Side-chain swaps in a minibinder against nucleoredoxin-like protein 2

The target was nucleoredoxin-like protein 2 from Bolinopsis microptera, possibly a single domain of it, with this sequence: MVTGTQTTHVLFAESEKFYFLGQSGQQVSPDALLGKVICLLYGAAWSPPFLEFLSLFKRFYSELESDHAPLQVIYVSFDRTREEMRELASHFPTSWVSLPHSSSLINYLKLKHSVVVIPRLVVVKDNGELITDKGVRDVRKRVKRCFTSWYNAAKLIPVSQGTETNPVNQGAALNPNS

The starting design was a 71-residue minibinder: MSKSKKQALKFMREILLKAGASEKDVKKFEKKLIKLGEKEDYKKMAKLVKKYDKKYGTNLYSNPDAINFYE

Modelled complex:
Amino acid sequence: MVTGTQTTHVLFAESEKFYFLGQSGQQVSPDALLGKVICLLYGAAWSPPFLEFLSLFKRFYSELESDHAPLQVIYVSFDRTREEMRELASHFPTSWVSLPHSSSLINYLKLKHSVVVIPRLVVVKDNGELITDKGVRDVRKRVKRCFTSWYNAAKLIPVSQGTETNPVNQGAALNPNS
Amino acid sequence: MSKSKKQALKFMREILLKAGASEKDVKKFEKKLIKLGEKEDYKKMAKLVKKYDKKYGTNLYSNPDAINFYE
């Protein structure tokens, strides 16, 4: 049962053993979710709107990763074949994981989060508690706010301590632990 | 409306018609689904699709080809 499933069991209601695939196809333990904000990224390589969002989300993530934000992205694929999923995933940041294409958890999560369109980004705590089911909109808004924050900081001498350019403490820009 | 959205609606329409839905009821479904999508009301969209699946014995909610409605 496990650890990963036990800390996120509300998210993964069945207590079956499962694993994630890393960016290179290696198995990754569900323990990777412990202590992190979890982003469930619903998409498919055949969807141009998803690919557009993916490009933006990769840039958004890169800023958080450089600050060591405790964030784990899980790709939940609606690709039609395993090969399409793996080709897309081979271009993900190395820290992202995916559910295996054959995983029954894909349909479970689709139903749990009412996924009827892609892209969707559903953000939960590591215990499965929902933070937001409109993460695509939130990411788009925060990119604008990050720019505005940098502009305002350039005019104001120094700033704050818990509200730097991103609204978190100094290293974890979009980390909900801040 | 995007080409992918039109294709997903056409796919769902064809399935509902083959399952016995009238053209009037299919148009009602399409109009409601589009309106809910504009509001980003994903829970009500899922509820609407499941309602029609139950009414006509279809599997639109689980069908990957329907999921690209908002491409």

The site on the target included a largely hydrophobic loop running from Ser114 through Val116, Val117 and Ile118 to Pro119, along with Lys110 and Leu111 on a helix and a patch around Trp46, Pro49 and Phe78. Its charged residues also included Glu52, Arg80, Arg120, Asp133, Lys134, Arg137 and Arg140. All structures and binding effects described here were computed, and none was measured. The starting design had no reliable pose on the target and served as the first lead.

Trial 1 made Tyr61Phe + Phe69Met, and the result was predicted to bind better than the start. A defined pose appeared, in which the binder's loop residue Phe61 lay against target Lys110, Leu111 and Val116 and hydrogen-bonded through its backbone to Lys110. Met69, also in a loop, only grazed target Val117. Dropping the hydroxyl may have suited that mostly nonpolar patch, though the two swaps were not separated. This design became the current lead.

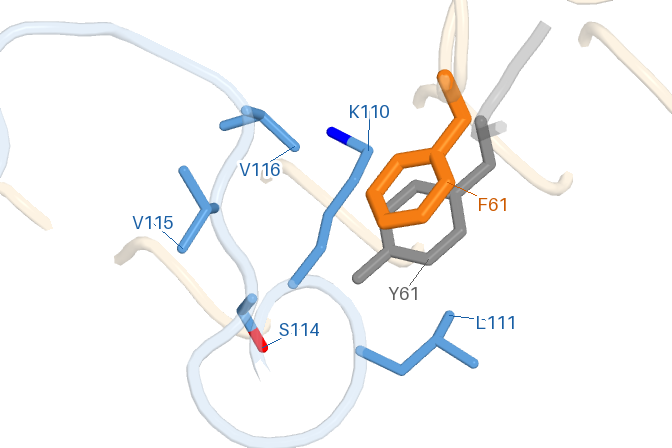
Tyr61Phe beside target Lys110, Leu111 and Val116, with the old side chain in gray, the new one in orange and target residues in blue. Dashes in these pictures mark polar contacts in a single prediction; the text counts only contacts that most of the models share.

Trial 2, Tyr42Arg + Asn68Leu, was predicted to bind far worse than the current lead. Binder Tyr42, on helix 3, had rested on target Val117 and Arg120, while loop residue Asn68 had touched target Trp46 and Pro49 and hydrogen-bonded to Ser47. The variant could not be placed reliably. Arginine may have been repelled by Arg120, and leucine cannot make a side-chain hydrogen bond.

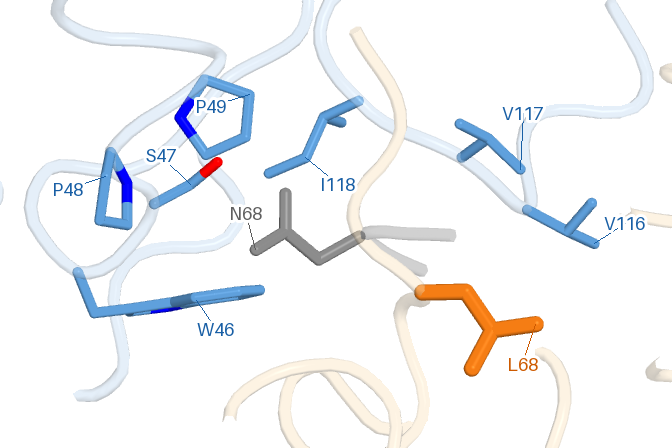
Asn68Leu with target Trp46, Ser47 and Pro49.

In trial 3, Asp65Asn + Tyr70Pro left predicted binding about the same. The binder's loop lost the Asp65 salt bridge to target Arg80, and position 70 moved from target Val117 to Arg80 as the pose shifted. Binder Met45, Phe61 and Ile67 gained contacts with target Val117, Ser114 and Trp46 respectively, while binder Asn68 lost its bond to Ser47. Gains and losses apparently cancelled, and the lead was kept.

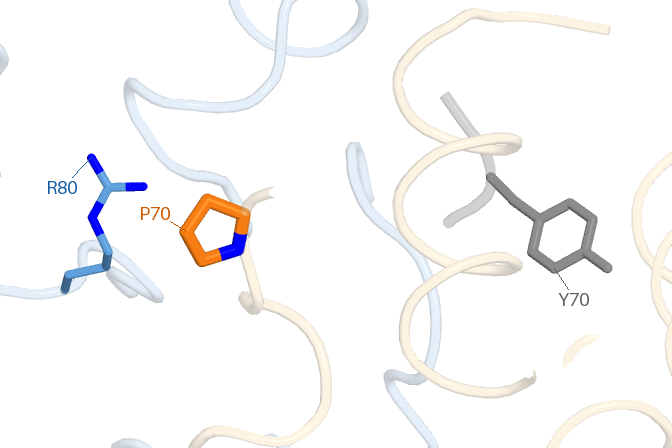
Tyr70Pro near target Arg80, with the old binder laid onto the new pose.

Trial 4 introduced Tyr42Leu + Lys43Arg on helix 3, giving a design predicted to bind worse. No dependable pose remained. Binder Lys43 had only brushed target Ser114, so the likelier cost was removing the aromatic ring from target Val117 and Arg120.

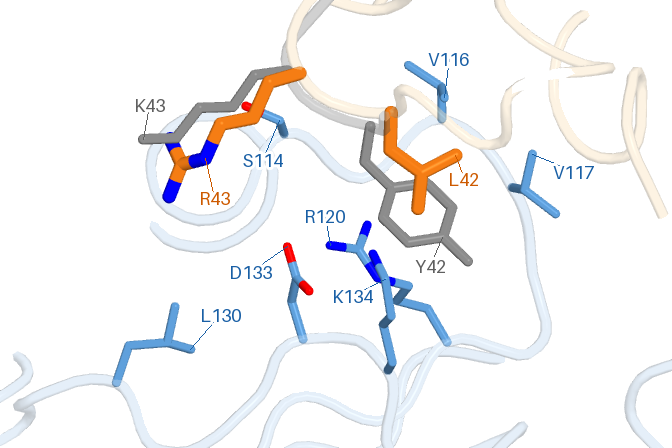
Tyr42Leu + Lys43Arg with target Ser114, Val117, Arg120 and Asp133.

Trial 5 paired Lys43Arg + Glu71Ala and was predicted to bind about as well as the current lead, which stayed. Binder Arg43 lightly touched target Ser114, Leu130 and Asp133. The binder's last residue left target Pro49 and, as alanine, skimmed Val117 and Ile118. Binder Ser4 also left Pro49, and binder Glu40 lost its salt bridge to target Arg137. That Arg43 was tolerated here pointed to Tyr42Leu as the problem in trial 4.

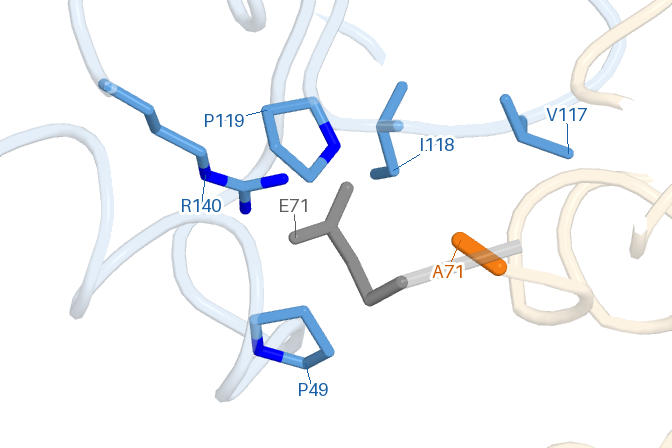
Glu71Ala with target Pro49, Val117 and Ile118.

For trial 6, Tyr42Arg + Lys50Glu, the prediction was far worse binding. The pose became uncertain. Binder Lys50, on helix 3, had made only glancing contact with target Leu111, so suspicion again fell on replacing the ring at 42 with a positive charge near target Arg120.

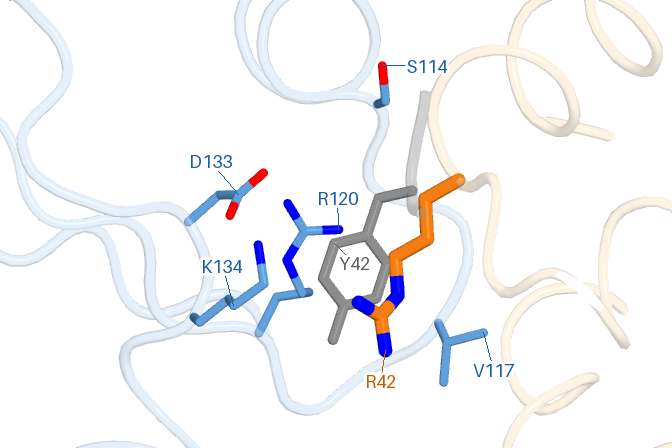
Tyr42Arg with target Val117, Arg120 and Asp133.

Trial 7 tested Glu40Arg + Tyr70Phe, which was predicted to bind far worse. In the lead, loop residue Glu40 lay against target Lys134 and paired with Arg137, and binder Tyr70 rested on target Val117. The variant had no convincing pose. Since position 70 had accepted proline in trial 3, reversing the charge beside two basic target residues seemed the likelier cause.

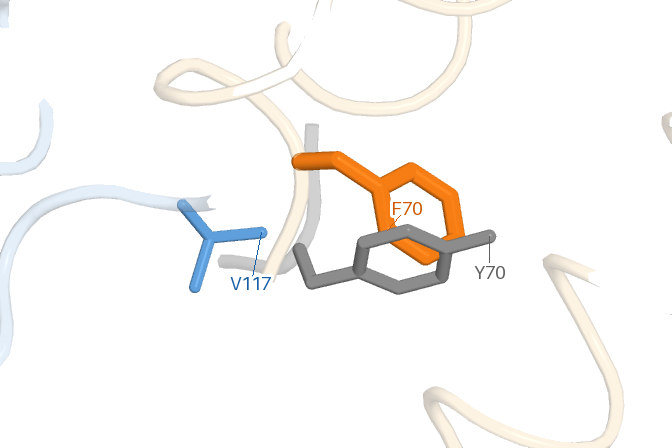
Tyr70Phe near target Val117, with the variant laid onto the earlier design's pose.

With Met45Phe + Asn68Lys, trial 8 was predicted to bind far worse. Binder Met45 had reached from helix 3 to target Val116, and binder Asn68 had sat by target Trp46, Ser47 and Pro49. No reliable pose survived. A rigid ring may have fitted poorly where methionine could flex, or lysine may have been unwelcome on that uncharged patch.

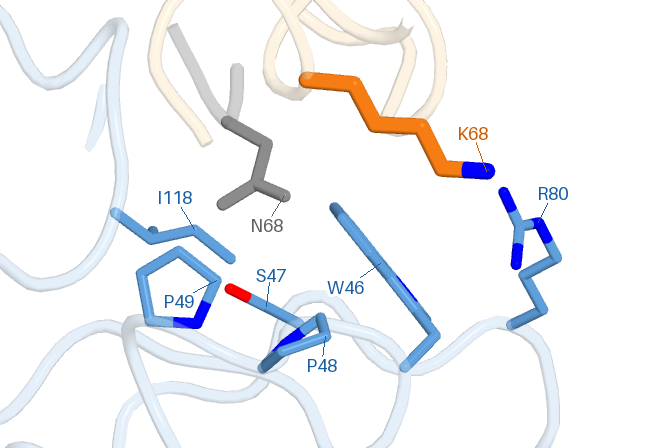
Asn68Lys with target Trp46, Ser47, Pro49 and Arg80.

Trial 9 combined Glu40Gln + Lys50Tyr + Tyr70Met + Glu71Val, and predicted binding was far worse. The old residues had met target Lys134 and Arg137, Leu111, Val117 and Pro49, whereas the variant found no settled placement. Neutralizing binder Glu40 would remove its salt bridge, but four simultaneous swaps left the cause open.

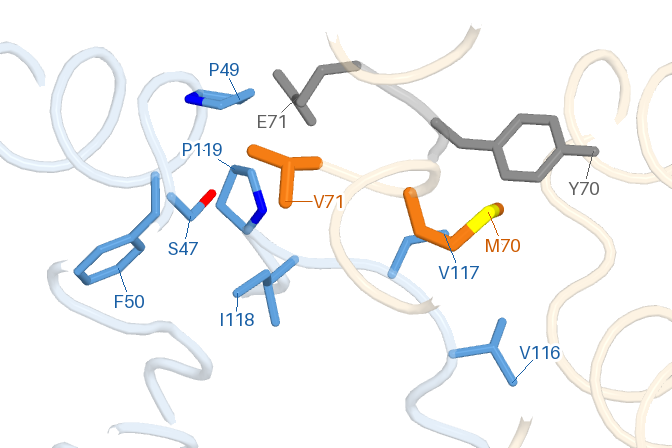
Glu71Val + Tyr70Met near target Pro49, Val117 and Ile118, with the variant laid onto the earlier design's pose.

Trial 10, Lys50Phe + Ser62Asp, was predicted to bind better. Binder Phe50 settled against target Leu111, which lysine had hardly reached. In the binder's loop, Ser62 had grazed target Lys110, and Asp62 made no lasting contact. The added hydrophobic packing was the more visible explanation, and both swaps entered the current lead.

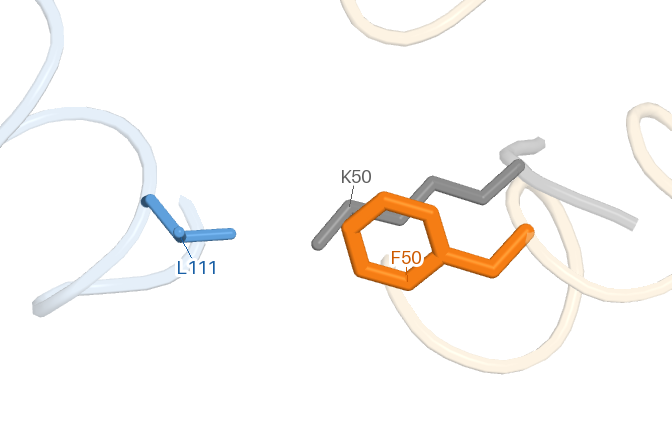
Lys50Phe beside target Leu111.

Trial 11 made Ser4Phe + Tyr70Trp and was predicted to bind worse than that new lead. On binder helix 1, Phe4 covered target Pro48 as well as Pro49, which serine had already touched. Binder Trp70 reached target Val117, a contact Tyr70 no longer held, and binder Glu71 gained target Pro119. However, binder Glu40 came away from target Lys134, and binder Ile67 from target Phe78. The larger rings may have made their contacts at the expense of more useful ones.

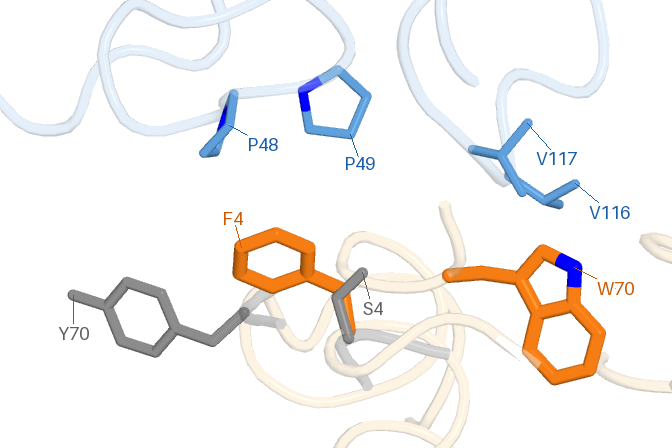
Tyr70Trp + Ser4Phe near target Pro48, Pro49 and Val117, with the old binder laid onto the new pose.

In trial 12, Ser4Asp + Tyr42His + Phe61Ser + Tyr70Trp gave far worse predicted binding. The complex was no longer well defined. Serine could hardly replace the binder's Phe61 ring on target Lys110, Leu111 and Val116, and histidine offered less surface than Tyr42 to target Val117, Arg120 and Asp133. Either could have mattered, as could Trp70 or the new charge beside target Pro49.

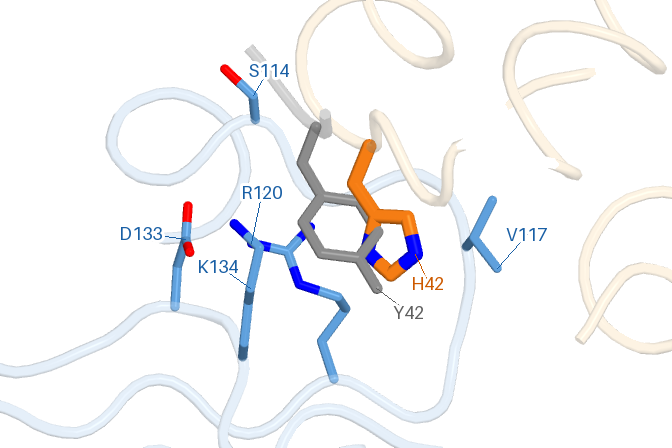
Tyr42His with target Val117, Arg120 and Asp133.

Trial 13 combined Met12Phe + Glu30Gln + Ile34Val + Asn68Phe, and the design was predicted to bind better. The first three positions, on binder helices 1 and 2, had no steady target contact before or after. Asn68 by then only skimmed target Trp46, Ser47 and Ile118, whereas Phe68 lay on Val117 and formed a backbone-to-backbone hydrogen bond with Val116. Binder Tyr70 gained a similar bond with target Ile118, while binder Met45 reached target Val117 and binder Met69 reached target Ser47. This strand-like pairing plausibly helped, although the helix swaps may also have contributed. All four were carried forward.

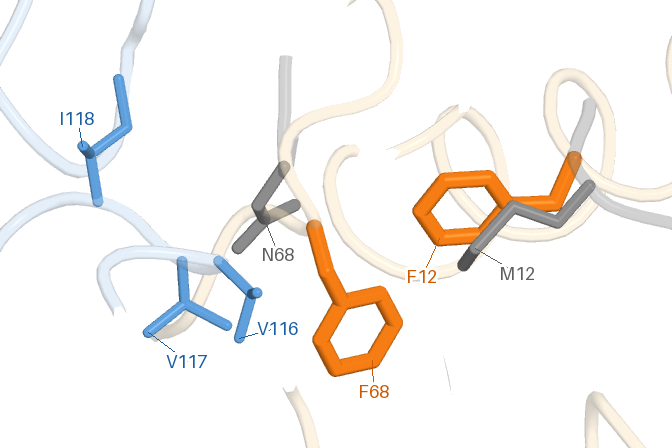
Asn68Phe + Met12Phe, shown with target Val116, Val117 and Ile118.

Trial 14, Glu40Gln + Ala46Leu, was predicted to bind far worse. Binder Gln40 still touched target Lys134 and Arg137, but the salt bridge was gone. On helix 3, Leu46 kept alanine's contact with target Ser114 and added Val116, while binder Phe61 lost Val116 and binder Phe68 lost Val117. Both the missing charge and crowding by leucine were plausible causes.

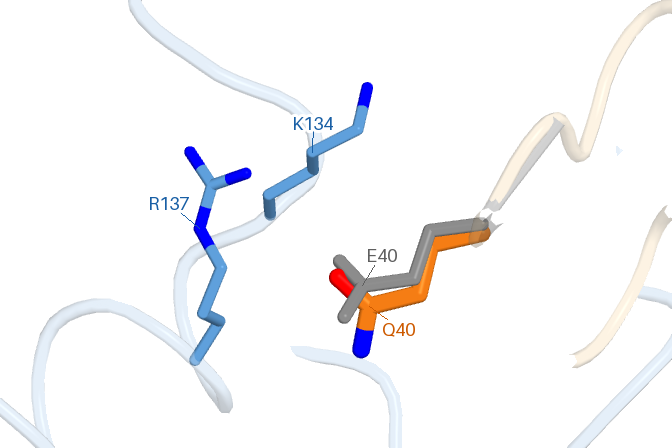
Glu40Gln with target Lys134 and Arg137.

For trial 15, Phe61Tyr + Phe68Trp, the prediction was worse binding. Binder Tyr61 kept the earlier contacts and added a hydrogen bond to the backbone of target Lys110. Binder Trp68 stayed on target Val117 and paired with the backbones of both Val116 and Ile118. Yet the contacts that binder Met45, Met69 and Tyr70 had gained in trial 13 disappeared, suggesting that the new bonds did not repay the disturbance to their neighbors.

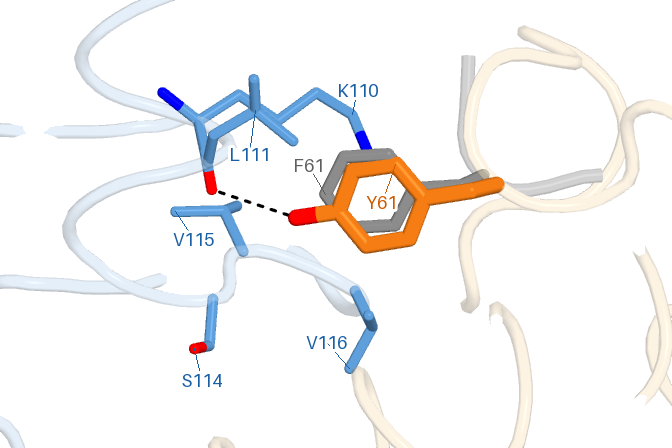
Phe61Tyr with target Lys110, Leu111 and Val116.

Trial 16 tested Lys5Glu + Gly37Ala, which was predicted to bind far better. Neither position, on binder helices 1 and 2, held a target contact before or after, so the interface did not explain the gain. Alanine favors helices more than glycine does, and a less positive binder might suit this basic site, but both ideas were conjecture. The variant became the current lead.

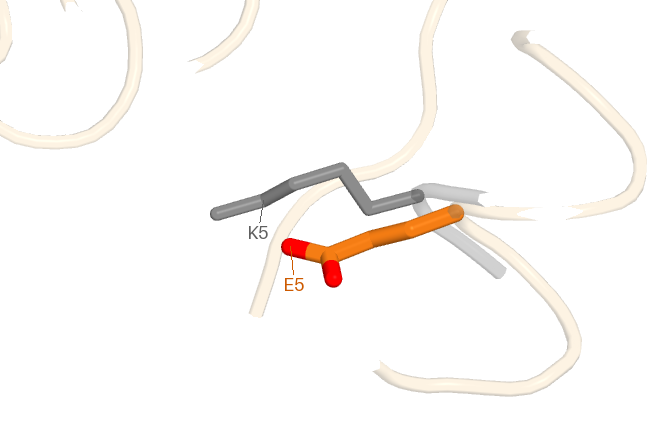
Lys5Glu on the binder, with no target residue near enough to be drawn.

With Tyr42Leu + Lys43Asn, trial 17 was predicted to bind far worse. Binder Tyr42 had lain across target Val117, Arg120 and Asp133, while Lys43 had merely brushed target Ser114. The variant lacked a trustworthy pose, consistent with leucine being a poor substitute for the broad, polar-tipped ring.

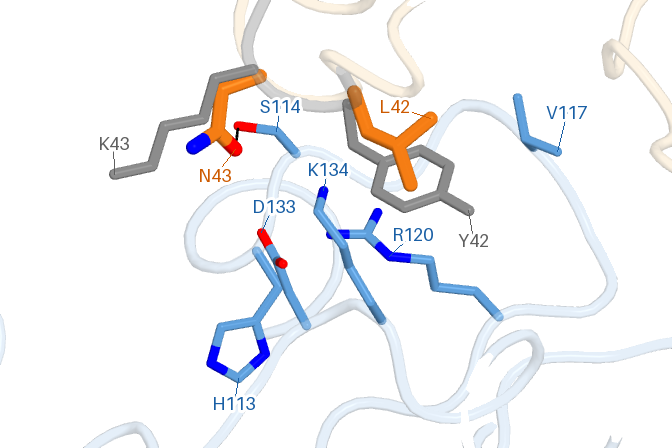
Tyr42Leu + Lys43Asn with target Ser114, Val117, Arg120 and Asp133.

The best design overall came from trial 16 and carried the swaps of trials 1, 10, 13 and 16. It had a confidently modelled interface and was predicted to bind far better than the start. Its sequence was: MSKSEKQALKFFREILLKAGASEKDVKKFQKKLVKLAEKEDYKKMAKLVFKYDKKYGTNLFDNPDAIFMYE

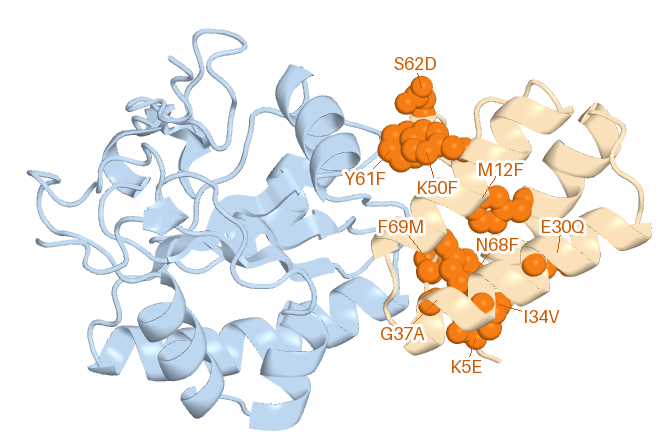
The final complex, with the target in pale blue, the binder in pale orange and side chains that differ from the start as orange spheres.

The predictions favored a binder that covered the target's hydrophobic surface with aromatic and flexible nonpolar side chains. Binder Phe50 and Phe61 shared target Leu111, Phe61 and Met45 met target Val116, and Met45 and Phe68 met target Val117. In the binder's tail, the backbones of Phe68 and Tyr70 paired with the target's Val116 to Ile118 stretch, Ile67 reached target Phe78, and Met69 covered target Trp46, Ser47 and Pro49. Every design retained also had Tyr42 against target Val117, Arg120 and Asp133, and an acidic Glu40 facing target Arg137. Away from the interface, binder Glu5 and Ala37 were strongly favored as a pair.

The predictions disfavored every variant that replaced binder Tyr42 or that neutralized or reversed Glu40, although each carried other swaps too. They also went against designs with serine or tyrosine at binder position 61, leucine, lysine or tryptophan at 68, or extra bulk at 45 or 46. Positions 43, 65, 70 and 71 accepted some changes. Larger side chains were best avoided wherever their new contacts displaced existing packing.